Nanobody design against a DUF3081 protein

The surface covered by this nanobody combined a helix, neighbouring strands and loops rich in aromatic residues. It belonged to a DUF3081 domain-containing protein from an unclassified Oleiphilus. All structures and binding effects here were predicted by computation, not measured.

Target sequence: MENRIEVRKLLLAAEKVRQHGEQKSGRYFYSGLTLEMSFDGYTFVLSTPKASISVFFHNKFQANYRNNIELEELYDLACKIAKTDAA

Starting nanobody: DVQLVESGGGVVQPGGSLRLSCVASGYTISDYVMGWYRQAPGKEREKVAHIALFGATYYADSAKGRFTISRDESKNTVYLQMNSLRPEDTAAYYCRAEGFFSDDSYWGQGTLVTVSS

This is the structural model for those sequences.
Amino acid sequence: MENRIEVRKLLLAAEKVRQHGEQKSGRYFYSGLTLEMSFDGYTFVLSTPKASISVFFHNKFQANYRNNIELEELYDLACKIAKTDAA
Amino acid sequence: DVQLVESGGGVVQPGGSLRLSCVASGYTISDYVMGWYRQAPGKEREKVAHIALFGATYYADSAKGRFTISRDESKNTVYLQMNSLRPEDTAAYYCRAEGFFSDDSYWGQGTLVTVSS
């Protein structure tokens, strides 16, 4: 599962969450996806209640999940949000 | 073949303003953290500013309040607006692109800024 994750799609999803999401305590929430960004703009975290993906500079990421289903759910949600044309 | 070409350097009096431009070719600047660095004679190269993901900006203490980094994705260009220039701002200014999706890092050739009476 992890070898199918595309960092570019995660960035696109994060951009949508930032643009359309509700901001609360330094985090953005949109359609079940939470975004947390670093101050310097080099890293961000996308999460659901069950899983998270931390995205790092130079096309790197680290996922935290209990099973592949939870990671797949997070990634599928991110891909759906990345394709959203409007709010 | 990624190339960065800086322009806009020159000679200006103290208190003056300059706008540096960095035109990128061979890639889209939104995939990169774009930065401005400078190197004065006898000194190490130092970061002045960067613009990164989501438009996040950073400024060195020496630049805060006087310099503004921005980008125009339609022109594939990054700018450094420098106001209230001081003699200590005299340096060669370099544009840098650091890849978010790769290990690539690129430098421009530099543009000279001289602040002198």
């Amino acid at each position: 599962m992890e070898n199918r994750i595309e960092v570019r799609k995660l960035l696109l999803a994060a951009e949508k969450v930032r643009q359309h999401g509700e901001q609360k305590s330094g985090r953005y929430f949109y359609s079940g996806l939470t975004l947390e960004m670093s101050f310097d703009g080099y890293t961000f975290v996308l999460s659901t209640p069950k899983a998270s993906i931390s995205v790092f500079f130079h096309n790197k990421f680290q996922a935290n999940y209990r099973n592949n289903i939870e990671l797949e759910e997070l990634y599928d949600l991110a891909c759906k949000i990345a394709k959203t044309d409007a709010a | 073949d990624v190339q960065l070409v800086e322009s806009g350097g020159g000679v200006v009096q103290p208190g003056g303003s300059l706008r540096l431009s960095c035109v990128a070719s061979g890639y889209t600047i939104s995939d990169y953290v774009m930065g401005w660095y400078r190197q004065a004679p006898g000194k190490e190269r130092e970061k002045v500013a960067h613009i990164a993901l989501f438009g996040a900006t950073y400024y060195a203490d020496s630049a805060k309040g006087r310099f503004t980094i921005s980008r125009d994705e339609s022109k594939n260009t990054v700018y450094l607006q420098m106001n209230s220039l001081r003699p200590e701002d005299t340096a060669a200014y370099y544009c840098r692109a650091e890849g978010f999706f790769s290990d690539d890092s690129y430098w421009g050739q530099g543009t000279l800024v001289t602040v002198s009476s």

Numbering ran sequentially along each chain, without an antibody scheme. Each candidate was made from, and compared with, the best design so far, the incumbent. All mutations were in the nanobody.

1. We began with A56S + G99N + F100M. In CDR2, Ala56 grazed the target's Phe39–Gly41 loop. In CDR3, Gly99 made a backbone hydrogen bond to target His58, and Phe100 nestled among target Val7, Phe44 and Val55–Phe57. The set was predicted to be tolerated, without displacing the incumbent. Ser56 and Asn99 made only glancing contacts. Met100 packed against target Phe57 alone but kept backbone bonds to His58 and Asn59, which may have cushioned the change.

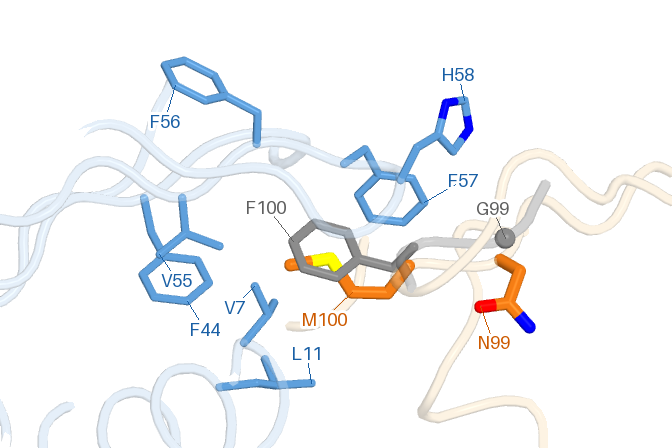
F100M and G99N near target Val7, Phe44, Phe57 and His58, with old side chains gray, new ones orange and target residues blue. These views use one predicted model apiece and draw its polar contacts as dashes; some don't hold up in repeat predictions, and the text doesn't count them.

2. Next came H50Y + A52N + A56R, all in CDR2. His50 had hydrogen-bonded to the backbone of target Asp40 and leaned on Tyr42, while Ala52 and, faintly, Ala56 met target Gly41. This was a far poorer predicted binder, with no reliable placement. Larger side chains may have crowded the target loop.

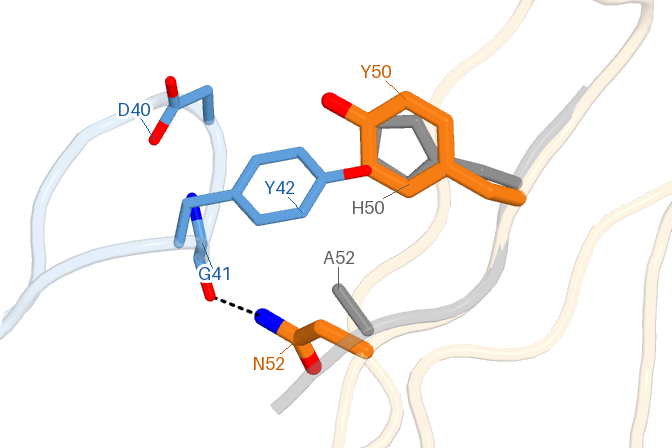
H50Y and A52N beside target Asp40, Gly41 and Tyr42.

3. S102L replaced a CDR3 serine whose backbone bonded to target His58. Predicted binding was essentially unchanged, and the incumbent stayed. Leu102 only brushed that histidine, and the nanobody's Gly99 lost its bond to it too, suggesting that neither bond was essential.

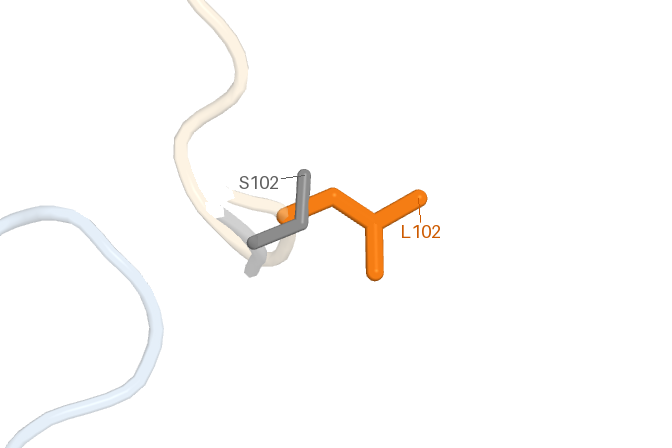
S102L, with no target residue near enough to draw.

4. D31Y + L53N + G99S altered a CDR1 salt bridge to target Arg8, packing against target Leu11 and the backbone bond to target His58, respectively. The combination was predicted to be damaging. Its pose was uncertain, but removing the charge or putting a polar group beside a leucine could have been costly.

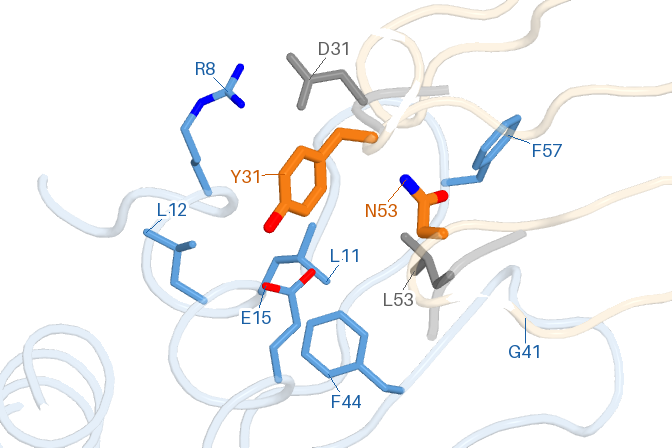
D31Y and L53N, overlaid on the incumbent's pose, near target Arg8 and Leu11.

5. L53F + F54Y + F100Y changed the hydrophobic centre. Leu53 had touched target Leu11, Phe54 had stretched from the target's helix to its Met37 and Phe44, and Phe100 had filled the neighbouring aromatic patch. A poorer predicted binder resulted, without a dependable pose. Extra bulk and hydroxyl groups may have suited these oily surfaces badly.

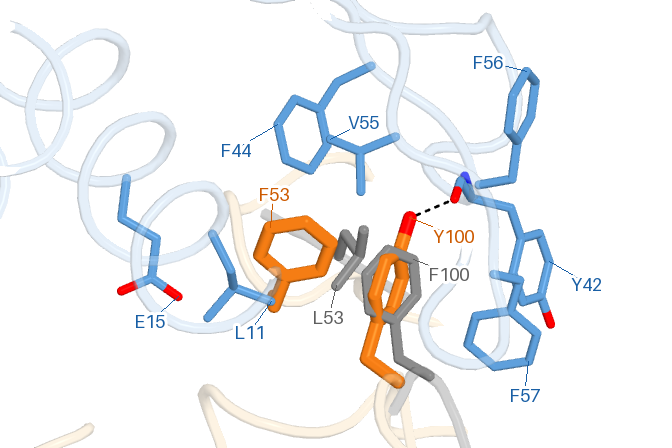
F100Y and L53F near target Leu11, Phe44 and Phe57.

6. In H50W + A56P + S102P, the histidine had engaged target Asp40 and Tyr42, the alanine had skimmed the same loop, and the serine had bonded to target His58. These mutations were predicted to be damaging. No trustworthy pose emerged, so tryptophan's size and proline's rigidity remained only possible causes.

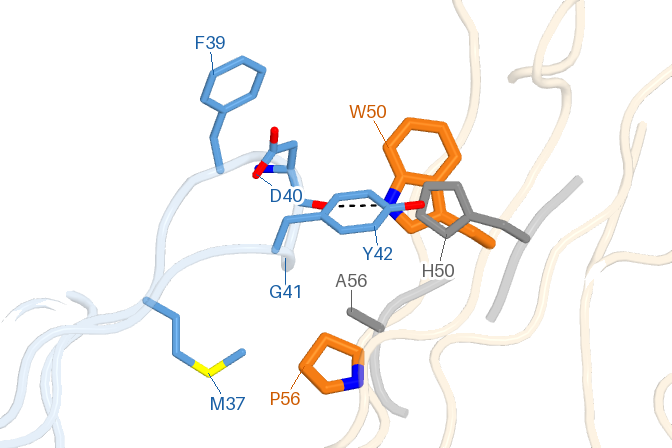
H50W and A56P beside target Met37, Asp40 and Tyr42.

7. L53V + F100A + S102T changed the residues facing target Leu11, the aromatic patch and His58. The candidate was a poorer predicted binder and could not be placed with confidence. Since a set containing Met100 had been tolerated, alanine may simply have been too small there, though its effect was not isolated.

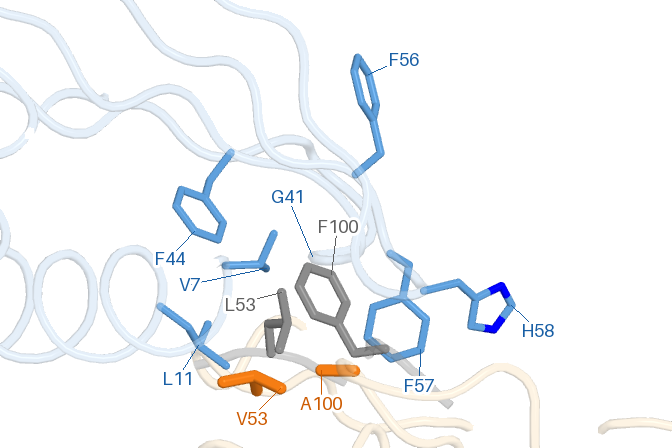
F100A and L53V near target Val7, Leu11, Phe44 and Phe57.

8. Then came F54L + G55S + D103E. Phe54 had contacted target Leu11, Ala14, Glu15, Arg18, Met37 and Phe44; Gly55 had no steady partner, and Asp103 hardly reached target His58. Predicted to be advantageous, this set became the incumbent. Leu54 kept that packing except against target Arg18, which Ser55 now grazed, and Glu103 rested on target His58. A better fit at 54 or longer reach at 103 might have helped.

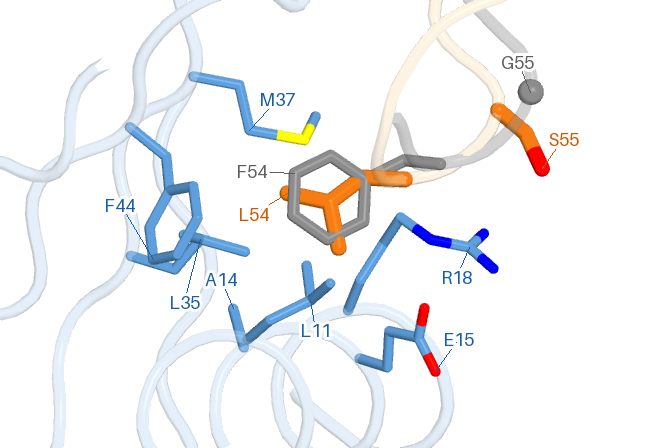
F54L and G55S among target Leu11, Glu15, Arg18 and Met37.

9. D31W + H50Y + F101Y replaced the partner of target Arg8, the histidine at target Asp40, and a phenylalanine lying on target Val7, Arg8 and Leu11. The result was a poorer predicted binder. Trp31 found target Leu11 and Leu12, Tyr50 kept the bond to Asp40, and Tyr101 traded target Val7 for Asn59. Perhaps the new packing could not repay the loss of the salt bridge and of a hydrogen bond from framework Lys47 to target Tyr42.

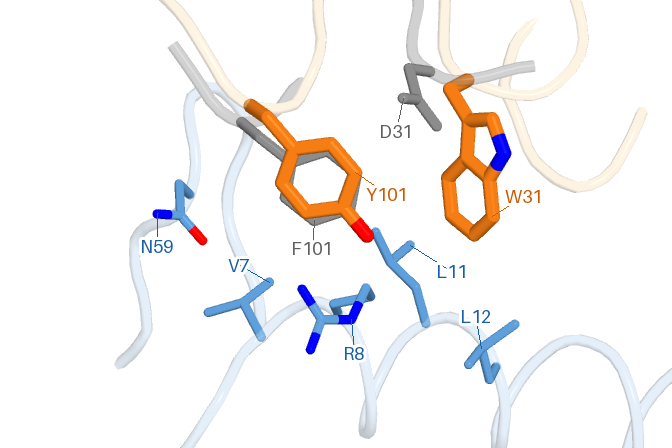
F101Y and D31W near target Arg8, Leu11, Leu12 and Asn59.

10. E98D shortened a CDR3 glutamate that hydrogen-bonded to target Tyr42 and lay against Phe57. It was predicted to be tolerated, and the incumbent stood. Asp98 kept the packing but lost the bond, which therefore seemed dispensable.

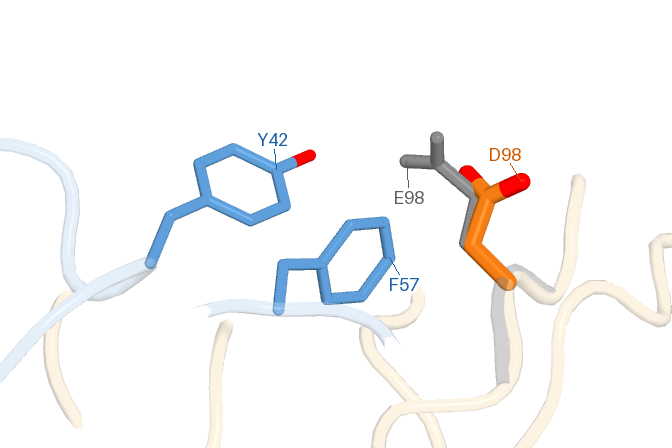
E98D beside target Tyr42 and Phe57.

11. F101V exchanged the ring covering target Val7, Arg8 and Leu11 for a small branched side chain. This mutation was predicted to be damaging. Val101 still met target Val7 and Arg8, but both it and the nanobody's Leu54 lost target Leu11. Covering that helix residue probably mattered.

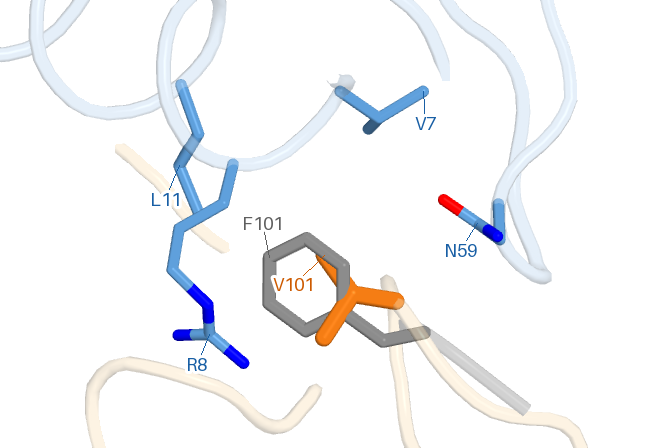
F101V near target Val7, Arg8, Leu11 and Asn59.

12. A56V enlarged the alanine at the edge of target Phe39, Asp40 and Gly41. It gave a better predicted binder and was carried forward. Val56 packed against target Met37, Asp40 and Gly41, while the nanobody's Tyr58 settled onto target Phe39. A modest hydrophobic addition had apparently filled spare room.

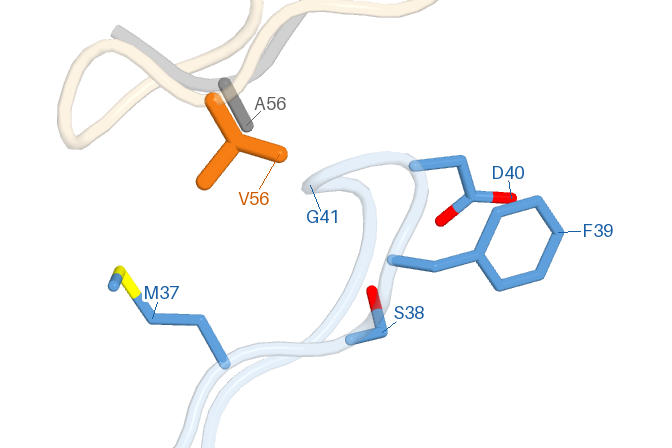
A56V along the target stretch from Met37 to Gly41.

13. L53V + Y58L + G99S involved CDR2 residues resting on target Leu11 and Phe39, and a glycine by now only skimming target Phe57 and His58. Together they were predicted to be advantageous, making this candidate the incumbent. Each new residue kept its predecessor's partners, so the contacts did not explain the gain. L53V and G99S had both appeared in poorer candidates, a reminder that a group's outcome need not apply to each member.

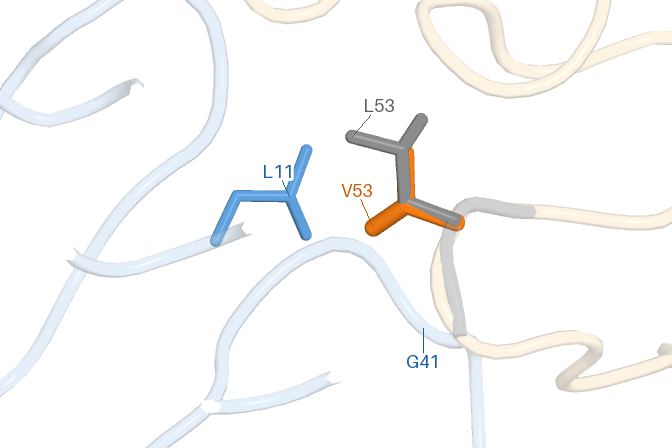
L53V beside target Leu11 and Gly41.

14. V56F put a ring where valine had met target Met37, Asp40 and Gly41. The mutation was predicted to be severely damaging. The ring kept those partners and added target Phe39, so lost contacts were not the explanation. Possibly a space that suited valine could hold phenylalanine only with strain.

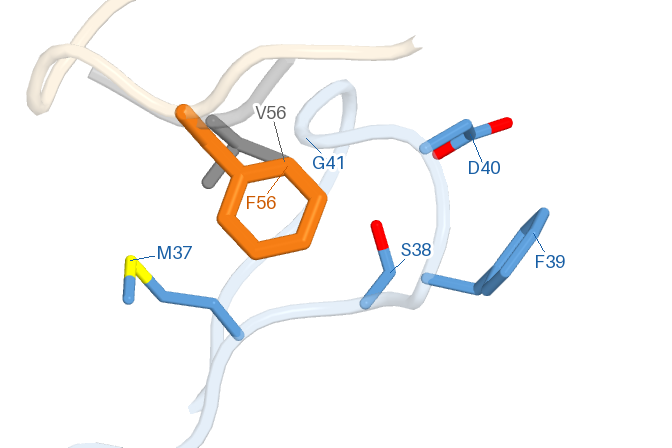
V56F along the target stretch from Met37 to Gly41.

15. A52R placed a long, charged side chain where alanine had sat against target Gly41. This made a poorer predicted binder. Arg52 bonded to the backbone of target Asp40 and packed against Tyr42, but the nanobody's His50 lost those same contacts, and its Lys47 lost the bond to target Tyr42. Arginine seemed to displace better-suited neighbours.

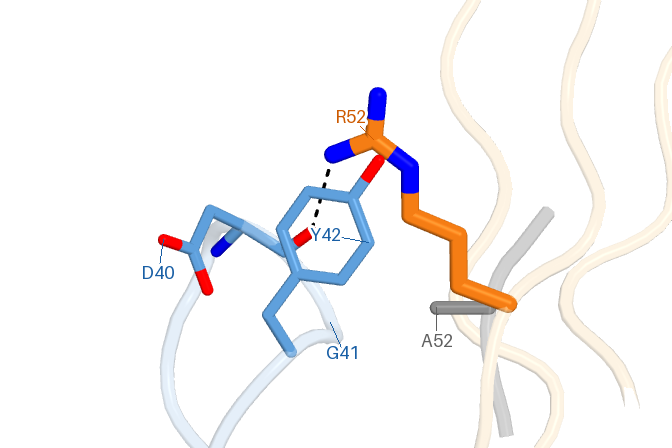
A52R beside target Asp40, Gly41 and Tyr42.

16. D31T + E98Q + F100I altered the salt bridge to target Arg8, the glutamate at target Tyr42 and the ring in the aromatic patch. A much poorer predicted binder followed. Thr31 scarcely reached Arg8, while Gln98 kept the glutamate's contacts. Ile100 retained its backbone bonds but packed only against target Leu11 and Phe57. The missing salt bridge and thinner packing were plausible causes, along with loss of the framework Lys47 bond.

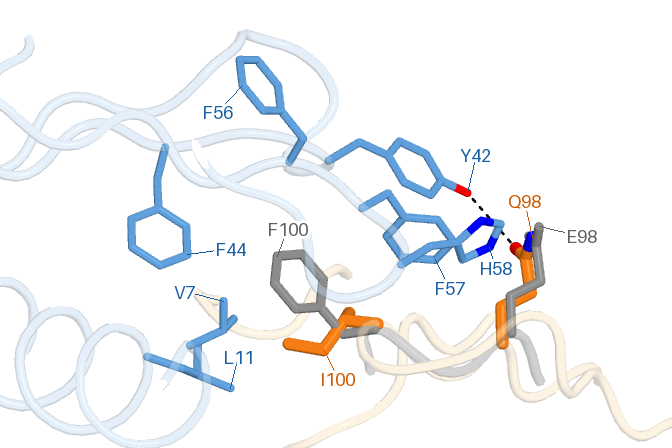
F100I and E98Q near target Leu11, Tyr42, Phe44 and Phe57.

17. In S30D + L54S + E98L, the CDR1 serine had lacked a steady partner, Leu54 had bridged the target's helix and strands, and Glu98 had engaged target Tyr42 and Phe57. The set was predicted to be strongly damaging and gave no reliable pose. A small polar serine may have left the hydrophobic site at 54 unfilled, although the other mutations could have contributed.

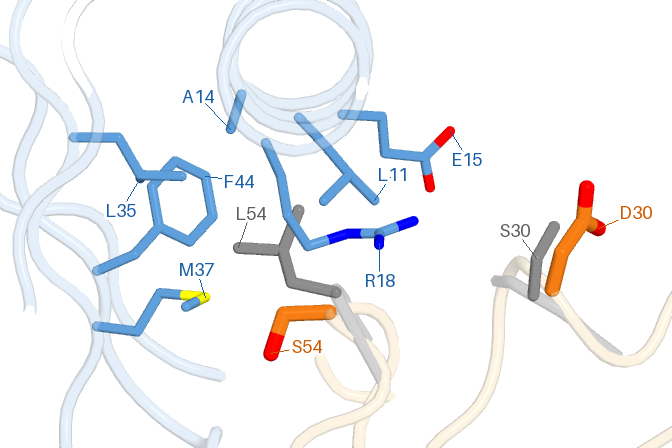
L54S and S30D, overlaid on the incumbent's pose, with target Leu11, Ala14, Met37 and Phe44.

The best design overall was candidate 13, a far better predicted binder than the start, with a confidently modelled interface. It carried L53V + F54L + G55S + A56V + Y58L + G99S + D103E.

Final nanobody: DVQLVESGGGVVQPGGSLRLSCVASGYTISDYVMGWYRQAPGKEREKVAHIAVLSVTLYADSAKGRFTISRDESKNTVYLQMNSLRPEDTAAYYCRAESFFSEDSYWGQGTLVTVSS

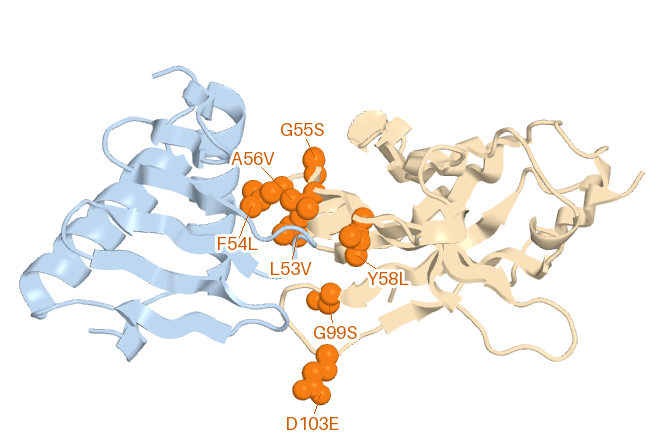
The final complex, with the target pale blue, the nanobody pale orange and side chains differing from the start as orange spheres.

What the predictions favored was a closely fitted hydrophobic centre. The nanobody's Leu54 lay between the target's helix and strands, its Phe100 filled the aromatic patch while bonding through the backbone to target His58 and Asn59, and its Phe101 reached target Leu11. Valine did better at position 56 than either alanine or phenylalanine, and aliphatic side chains served at 53 and 58.

Around that centre, the favored designs kept Asp31 opposite target Arg8, and His50, Lys47 and a small Ala52 against the target's Asp40–Tyr42 loop. Nanobody positions 99 and 102 looked more permissive. The predictions argued against bulky residues at 52 or 56 and against shrinking 101. Less directly, through combined mutations, they also discouraged removing the charge at 31 or making the centre polar. Additional contacts alone did not ensure better predicted binding.